Nanobody designs against an archaeal 16S rRNA methyltransferase

The starting design was a 122-residue nanobody that sat with CDR2 and CDR3 against a loop-rich face of the 16S rRNA methyltransferase from a Thermococci archaeon. The structures and binding effects described here were computed, and however plausible, none was measured. Numbering is sequential along each chain, without an antibody scheme.

Target: MDFNHYFSERPKSREKIFTIKFEFRGLVFSFQTSPGVFSYRRIDTGTRVLLKHIILGRDWEILDLGCGYGVIGIVLSRFCKRVVMTDVNQRAVELAKRNLVLNSVENAEVRLGHLYDPIEEERFHSIICNPPISAGFSLIEEIISGAKEHLLKGGVLQMVARRRKGGRRIMELMEENFGNAKEIGKESGFGVYLSEK

Starting nanobody: QVQLVESGGGLVQPGGSLRLSCAASGFTISNYEMGWYRQAPGKQRELVARFISFGSKNYADSVKGRFTISGDNAKNTVYLQMNSLKPEDTAVYYCNAYSRYLGASPDEYDYWGQGTQVTVSS

Here is the predicted structure of the unmutated complex.
């Protein structure tokens, strides 16, 4: 069945590609973004706060859960052994893969899938997540409750959220699921929260 | 002022043992990835042993089973127990502290001690 598009003879807007530069620890990163991915016009403040306050080991293998166009995973790749990046949004995954190449990252990979589905049985030293509070707390509960199965013994879940828009509830859920939770940093109304398996 | 002070080096016969100490001041060792490296004359500095997070430890293949890294948070000190020493273990041994905080300032990324000499000879 053909749809008549005669009325729309003007070319549809081309997908715009934005380039964002980001400096961290004296290194310069570049990210291609486009409409349809989270924070496509600038690096999200929550992500900036997360990067400044998380812990990371040089030999760690980590999971960037909900990676978007790749800021967290790509920056962390310079400071750890291996990064696995996942997102449910196919456009985000495509951009993240392009951004790996753009930043010459060889120790990271991007997988399409919902939460831990593309991870199966893998375990990590850390899982790192800037969760979408707007998606509702049932998704955040899944993120937190599923994390222990994908952490090595003593591994850590690290999350960022606005302290007054869900951050305290996230910390409570982390305490309930891990038996421990702490705020390891706060800045600009965001908190960074950590639980150890 | 941040300092790492190594001690316990010296001359020892093959098959002997030494225990190195690294006393840290100006920071808390639990916030750092602590380790020992060594450099023999004319060689590049190499990893000997270090803590990785979560109680795990990483050893160079050449020292596995003979050397043990340990720590005492109350004394802010890390140790290297060296057993069954060989002439090829002769080197200057350095303590290193690597920050676990990704956002640490440039002058807090890592710290090195001045080193302590270990000589294994008859």
């Amino acid at each position: 069945m053909d749809f008549n598009h005669y009325f729309s003879e003007r070319p549809k807007s081309r997908e715009k590609i934005f380039t964002i530069k980001f400096e961290f620890r004296g290194l310069v990163f570049s990210f291609q973004t486009s409409p349809g991915v989270f924070s496509y016009r600038r690096i999200d403040t929550g992500t900036r706060v997360l990067l400044k306050h998380i812990i990371l080991g040089r030999d760690w293998e980590i999971l960037d859960l909900g990676c978007g166009y790749g800021v967290i995973g790509i920056v962390l790749s310079r400071f750890c052994k291996r990064v696995v990046m996942t997102d449910v949004n196919q456009r985000a995954v495509e951009l993240a893969k392009r951004n790996l190449v753009l930043n010459s990252v060889e120790n990271a990979e991007v997988r399409l899938g919902h939460l831990y589905d593309p991870i199966e049985e893998e375990r990590f030293h850390s899982i790192i997540c800037n969760p979408p509070i707007s998606a509702g707390f049932s998704l955040i509960e899944e993120i937190i409750s599923g994390a222990k199965e994908h952490l090595l013994k003593g591994g850590v879940l690290q999350m960022v959220a606005r302290r007054r828009k869900g951050g305290r509830r996230i910390m409570e859920l982390m305490e309930e699921n891990f038996g421990n939770a702490k705020e390891i940093g706060k800045e600009s109304g965001f908190g960074v929260y950590l639980s150890e398996k | 002022q941040v300092q790492l002070v190594e001690s316990g080096g010296g001359l020892v016969q093959p098959g002997g043992s030494l225990r190195l100490s690294c006393a840290a001041s100006g920071f808390t060792i639990s916030n750092y990835e602590m380790g020992w490296y060594r450099q023999a004359p004319g060689k590049q500095r190499e990893l000997v042993a270090r803590f990785i997070s979560f109680g795990s430890k990483n050893y160079a293949d050449s020292v596995k089973g003979r050397f043990t890294i340990s720590g005492d948070n109350a004394k802010n000190t890390v140790y290297l127990q060296m057993n069954s020493l060989k002439p090829e273990d002769t080197a200057v041994y350095y303590c290193n502290a690597y920050s676990r905080y990704l956002g640490a300032s440039p002058d807090e990324y890592d710290y090195w001690g001045q080193g302590t000499q270990v000589t294994v000879s008859s």

In CDR3, L102 lay against target F24, I54, L76 and F79 and hydrogen-bonded through its backbone to target R25 and I54. Binder R100 and Y101 flanked target I55, while Y109 met target R25. In CDR2, F54 rested on target W60, H125, G154 and G155, with S53 also against W60. Between these patches, binder E33 and Y98 engaged target R58, and binder R50 and I52 engaged target D59. This design was the first lead.

1. S53Y + Y101Q was predicted to impair binding. Binder S53 had sat against target W60 and Y101 against target I55, but the variant could not be placed reliably. Tyrosine may have been too bulky beside W60, or glutamine too polar for I55.

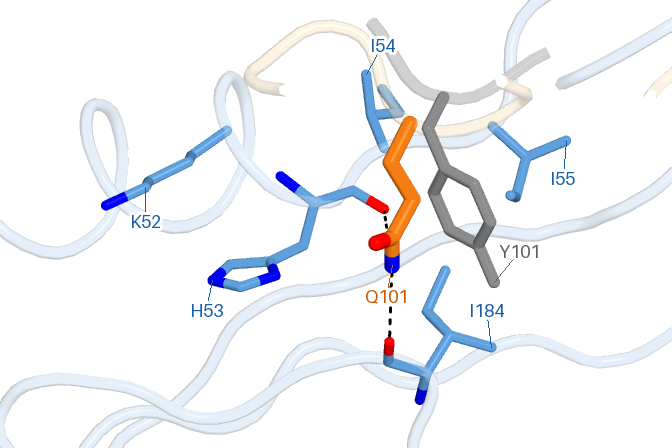
Y101Q near target K52, H53, I54 and I55, with the old side chain gray, the new one orange and target residues blue. Only one of the repeated predictions is pictured each time, with dashes for its possible hydrogen bonds; some don't hold up in repeat predictions, and the text doesn't count them.

2. With F54Y + G103P, computed binding went down, and no dependable pose emerged. The added hydroxyl may have been unwelcome where binder F54 met target W60, H125, G154 and G155. G103 had only grazed target F24, L51 and K52, but proline there could have distorted CDR3.

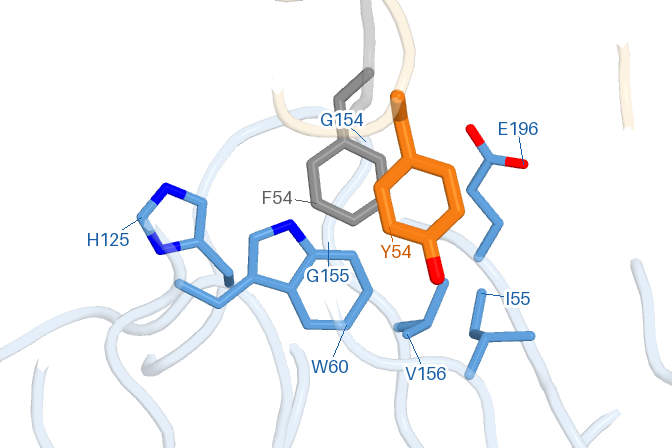
F54Y laid onto the earlier pose, beside target W60, H125, G154 and G155.

3. L102P + D110E was predicted to bind far more tightly and became the current lead. Binder P102 kept target F24, I54 and F79, traded L76 for L56, and gave up leucine's backbone hydrogen bonds. Its ring may have steadied CDR3 while still suiting the hydrophobic patch. Position 110 had no lasting target contact before or after, which points toward the proline, though the swaps were not tested separately.

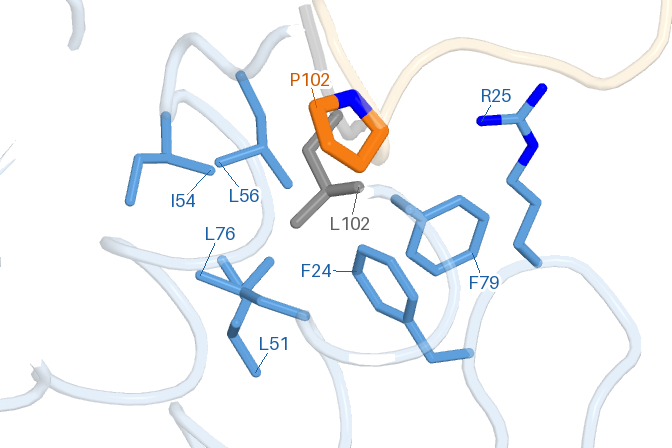
L102P among target F24, I54, L56, L76 and F79.

4. P102M + Y109K was inferior to the current lead by the score. Methionine kept proline's partners and restored the backbone hydrogen bond to target I54. Lysine, however, replaced tyrosine's packing on target R25 with a nearby positive charge, a likely source of repulsion. Elsewhere, binder S53 lost the lead's hydrogen bonds to target D59 and W60, although binder R50 regained its salt bridge to D59.

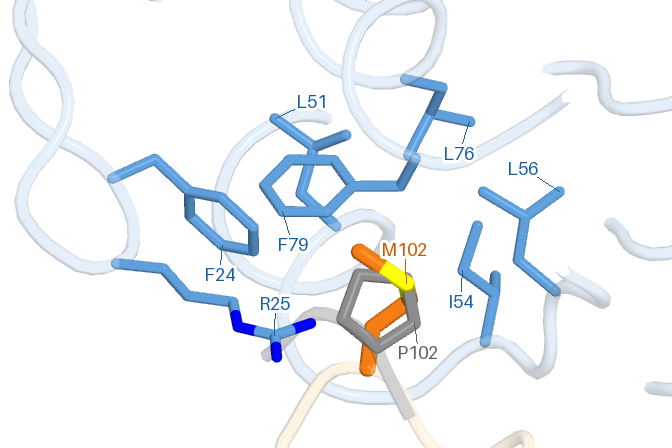
P102M among target F24, I54, L56 and F79.

5. Computed binding fell sharply with R100Y + G103E. Binder R100 had made a backbone hydrogen bond to target L56, and G103 had lain at the edge of target F24, L51 and K52. Glutamate may have crowded that spot, but without a trustworthy pose the cause remained open.

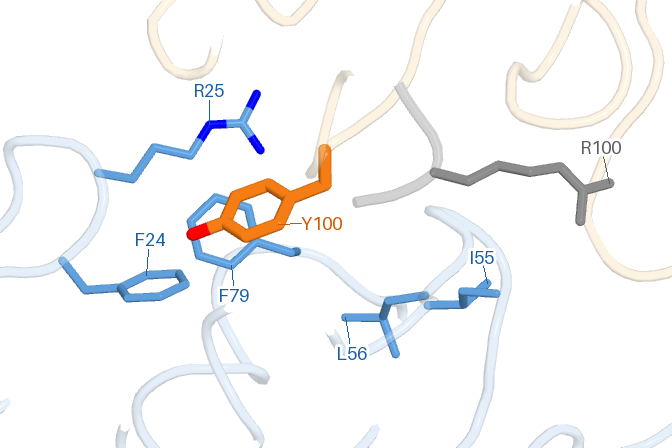
R100Y laid onto the earlier pose, near target I55 and L56.

6. I52L + S53P + P102A was predicted to bind much more weakly, and its placement was uncertain. Binder I52 had leaned on target D59, and proline could not have reproduced serine's hydrogen bonding to target D59 and W60. Alanine also offered less surface to the patch around target F24 and F79.

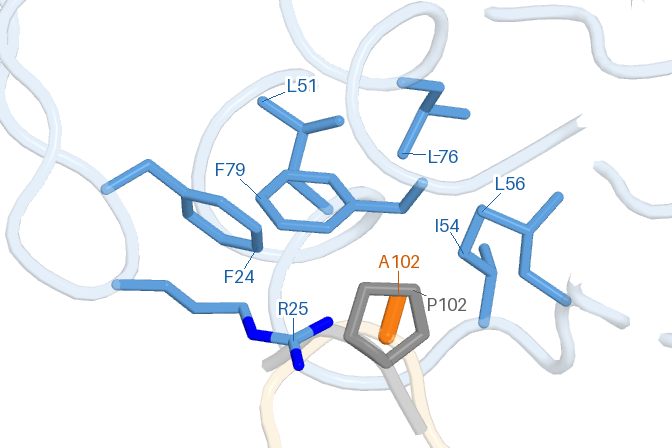
P102A among target F24, I54, L56 and F79.

7. S53L + F54L + Y98P was far inferior by the score and gave no reliable pose. The swaps removed the hydroxyl beside target D59 and W60, the aromatic ring at target H125, and the tyrosine against target R58. Proline may also have disturbed the base of CDR3.

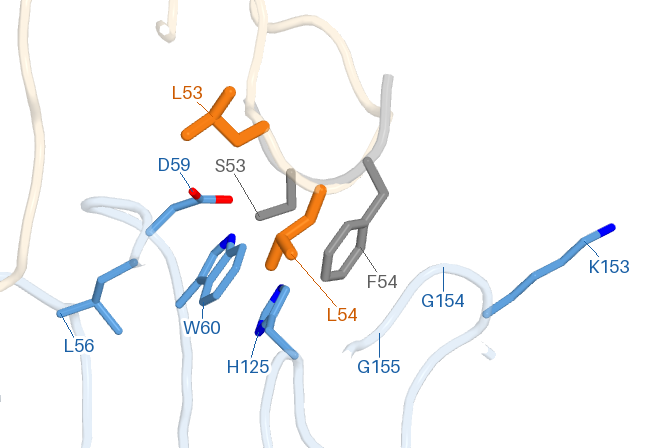
F54L and S53L laid onto the earlier pose, beside target D59, W60, H125 and G154.

8. With S53G + F54L + D107E, computed binding went up, and this design became the current lead, retaining P102 and E110. Binder L54 kept all of phenylalanine's partners, so F54L alone probably did not explain design 7. Glycine gave up serine's hydrogen bonds and only brushed target W60, but may have let CDR2 settle: binder R50 regained its salt bridge to target D59, and I52 gained a backbone hydrogen bond to W60. Binder P102 also reached target L76, and E33 no longer sat near the like charge of D59. Position 107 stayed clear of the target. No single swap could be credited.

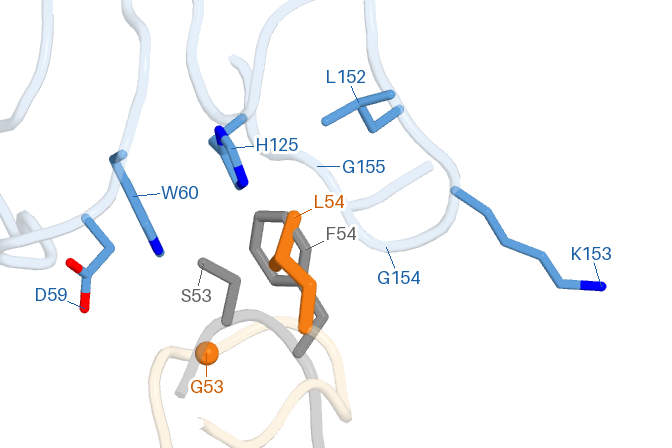
F54L and S53G beside target D59, W60, H125, G154 and G155.

9. R50N + Y98R + P102Y was predicted to impair binding severely, and the model found no convincing pose. Asparagine could not keep binder R50's salt bridge to target D59, and arginine put a positive charge where Y98 had rested on target R58. Tyrosine may also have been too large for proline's hydrophobic site.

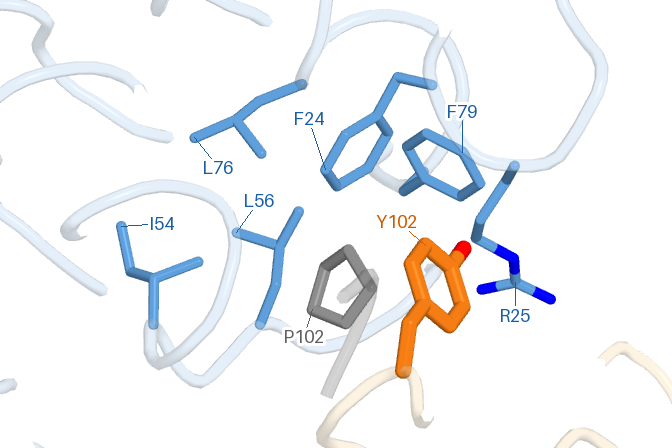
P102Y laid onto the earlier pose, among target F24, I54, L56, L76 and F79.

10. Y101M + P102Q sent computed binding steeply down and left the pose unresolved. Methionine removed the ring against target I55, while glutamine brought a polar amide to target F24, L56, L76 and F79. Either change could have loosened the hold of CDR3.

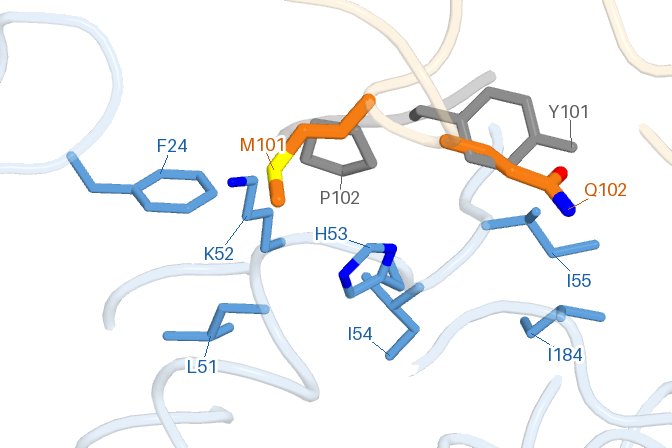
P102Q and Y101M laid onto the earlier pose, near target F24, I54 and I55.

11. L54V + Y101T was predicted to bind far more weakly. Binder V54 kept target G154 but lost W60, H125 and G155, and threonine only skimmed target I55 and its surroundings. Binder P102 also lost target L76, though R100 gained contact with I55. The shorter side chains seemingly left both patches underfilled.

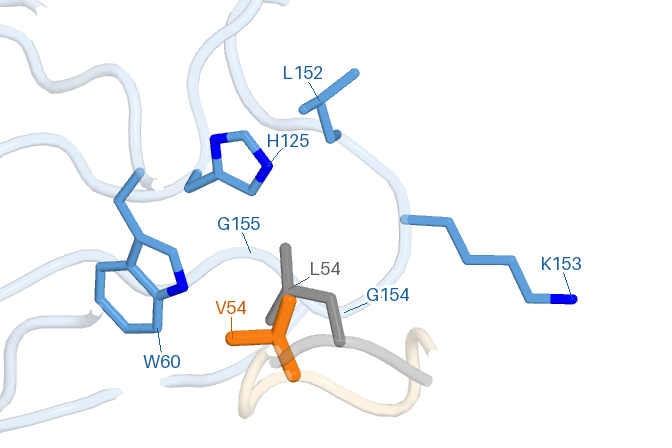
L54V beside target W60, H125, G154 and G155.

12. By the score, L54I + Y98I + Y109N was far inferior, and it could not be positioned with confidence. It removed the tyrosines lying against target R58 and R25, whose broad rings suit arginine side chains. Isoleucine also changed the shape presented to target W60 and H125.

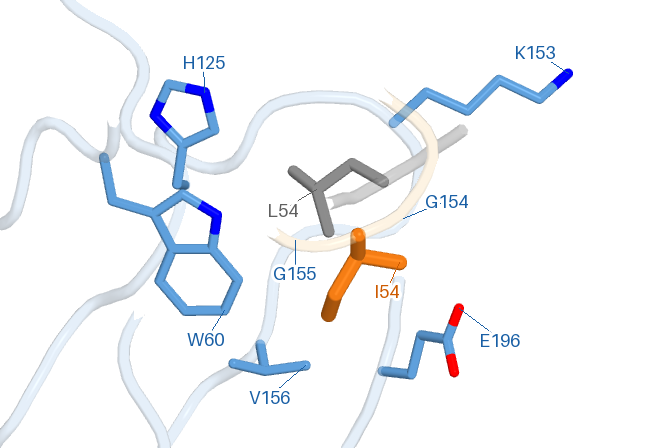
L54I laid onto the earlier pose, beside target W60, H125, G154 and G155.

13. Computed binding dropped greatly with L54Q + Y109E. Glutamine hydrogen-bonded to the backbone of target H125 and G154 but lost leucine's packing on W60 and G155. Glutamate stayed against target R25 and added a salt bridge, and binder A104 gained a backbone hydrogen bond to R25. These polar gains perhaps failed to repay the lost hydrophobic contact and the cost of shedding water.

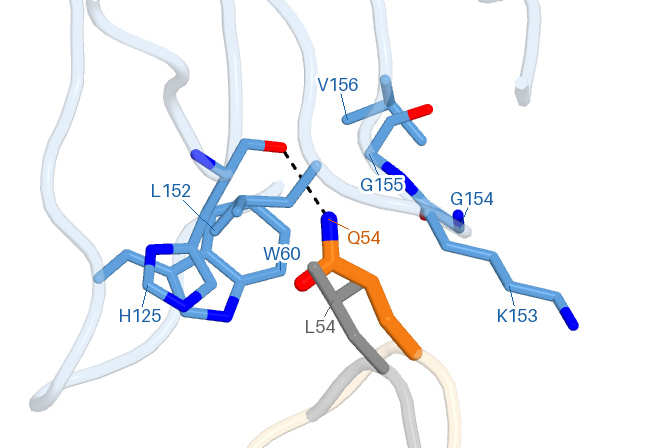
L54Q beside target W60, H125, G154 and G155.

14. N96L + R100K was predicted to impair binding greatly, with no credible pose. Binder N96 had made only marginal contact with target R58. Lysine kept R100's charge and could in principle have kept its backbone hydrogen bond to target L56, so the contacts did not explain the loss.

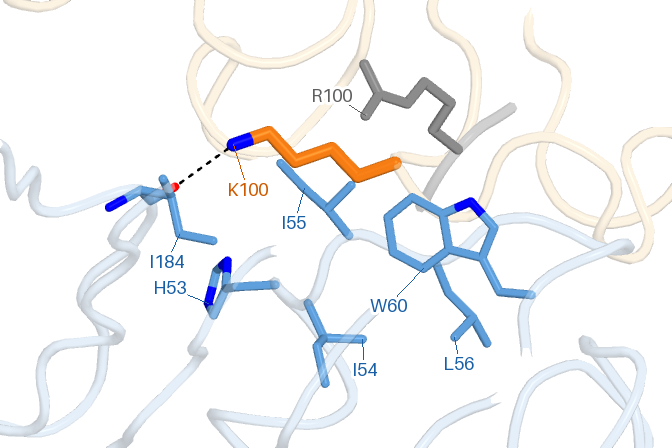
R100K near target I54, I55 and L56.

15. I52Y + L54I + Y101F was predicted to bind more weakly. Binder Y52 still lay against target D59 but lost the backbone hydrogen bond to W60. Isoleucine at binder position 54 retained only target G154, whereas F101 kept tyrosine's contact with target I55. The contacts therefore suggested that the loss arose in CDR2.

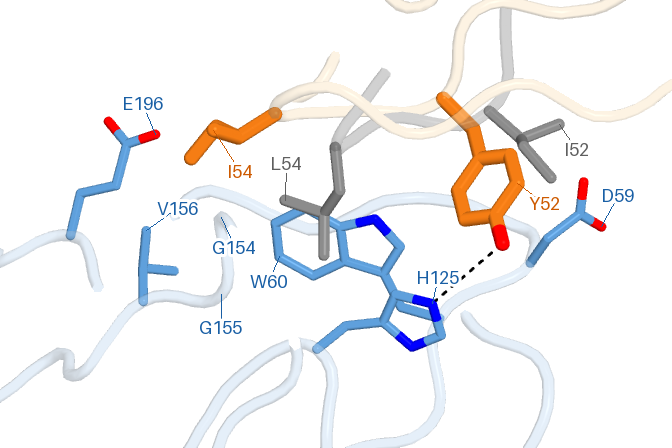
L54I and I52Y beside target D59, W60, H125 and G154.

16. With I52V + L54V + P102L, computed binding went down. Binder V52 kept its backbone hydrogen bond to target W60 but lost packing on D59, and V54 drew back to a faint contact with target G154. Leucine at 102 restored the backbone hydrogen bonds to target R25 and I54 but missed L76. Binder E33 also lost its hydrogen bond to the backbone of target R58. Thinner CDR2 packing may have outweighed the restored bonds.

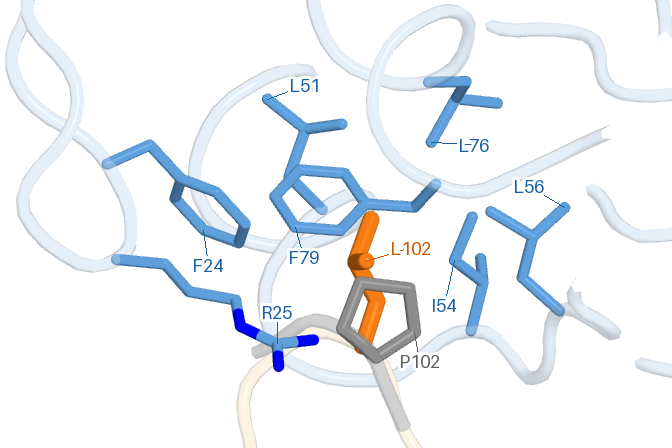
P102L among target F24, R25, I54, L56, L76 and F79.

17. R50L + R100S was much inferior by the score, and its pose was unreliable. Leucine removed binder R50's like charge near target R58, but also its salt bridge to D59. R100 had bonded to target L56 through its backbone, so any harm from serine may have been indirect, through the shape of CDR3.

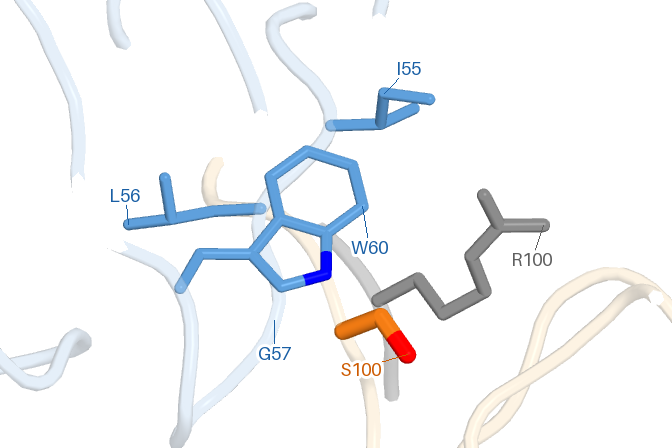
R100S laid onto the earlier pose, near target I55, L56 and G57.

18. L54V + P102L was predicted to impair binding. With binder I52 retained, unlike in design 16, valine kept all of leucine's partners, so its reach seemed to depend on the rest of the design. Binder L102 made its backbone hydrogen bonds to target R25 and I54 but lost L56, while R100 gained packing on target I55. The result fitted a preference for proline at 102, although valine may have contributed.

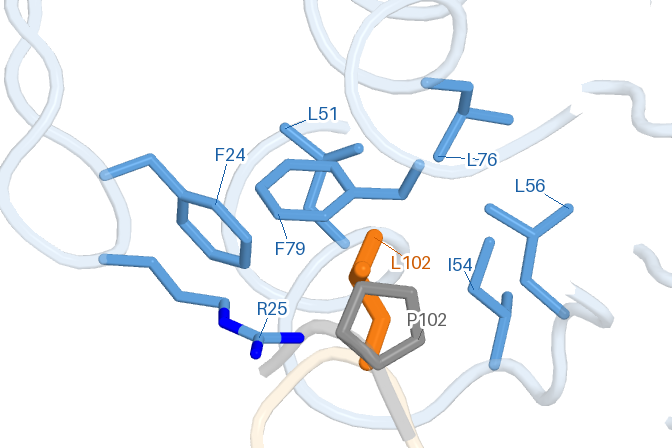
P102L among target F24, R25, I54, L56, L76 and F79.

Design 8 was the best overall, carrying S53G + F54L + L102P + D107E + D110E. It was predicted to bind far more tightly than the start, with moderate confidence in the modelled interface.

Final nanobody: QVQLVESGGGLVQPGGSLRLSCAASGFTISNYEMGWYRQAPGKQRELVARFIGLGSKNYADSVKGRFTISGDNAKNTVYLQMNSLKPEDTAVYYCNAYSRYPGASPEEYEYWGQGTQVTVSS

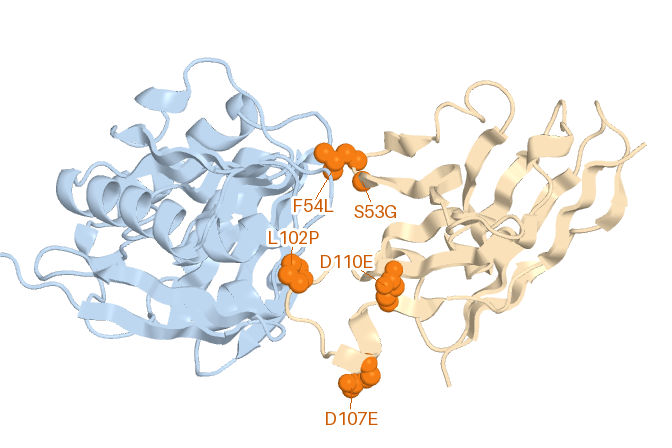
The final complex, with the target pale blue, the binder pale orange and side chains that differ from the start as orange spheres.

The predictions favored two hydrophobic anchors with paired charges between them, though every design combined swaps and preferences at single positions remain inferences. At binder position 102, they favored proline against target F24, I54, L56, L76 and F79, even at the cost of backbone hydrogen bonds. At binder position 54, they favored leucine across target W60, H125, G154 and G155, with glycine at 53 and isoleucine at 52 alongside. Between the anchors, the best design paired binder E33 with target R58 and binder R50 with target D59. It also kept R100, whose backbone bonded to target L56, and tyrosines at 98, 101 and 109 against target R58, I55 and R25 respectively.

The predictions argued against polar side chains at either anchor, valine or isoleucine at binder position 54, bulk at 53, replacing G103, and new positive charges beside the target's arginines. Added hydrogen bonds or salt bridges did not rescue designs that gave up hydrophobic packing.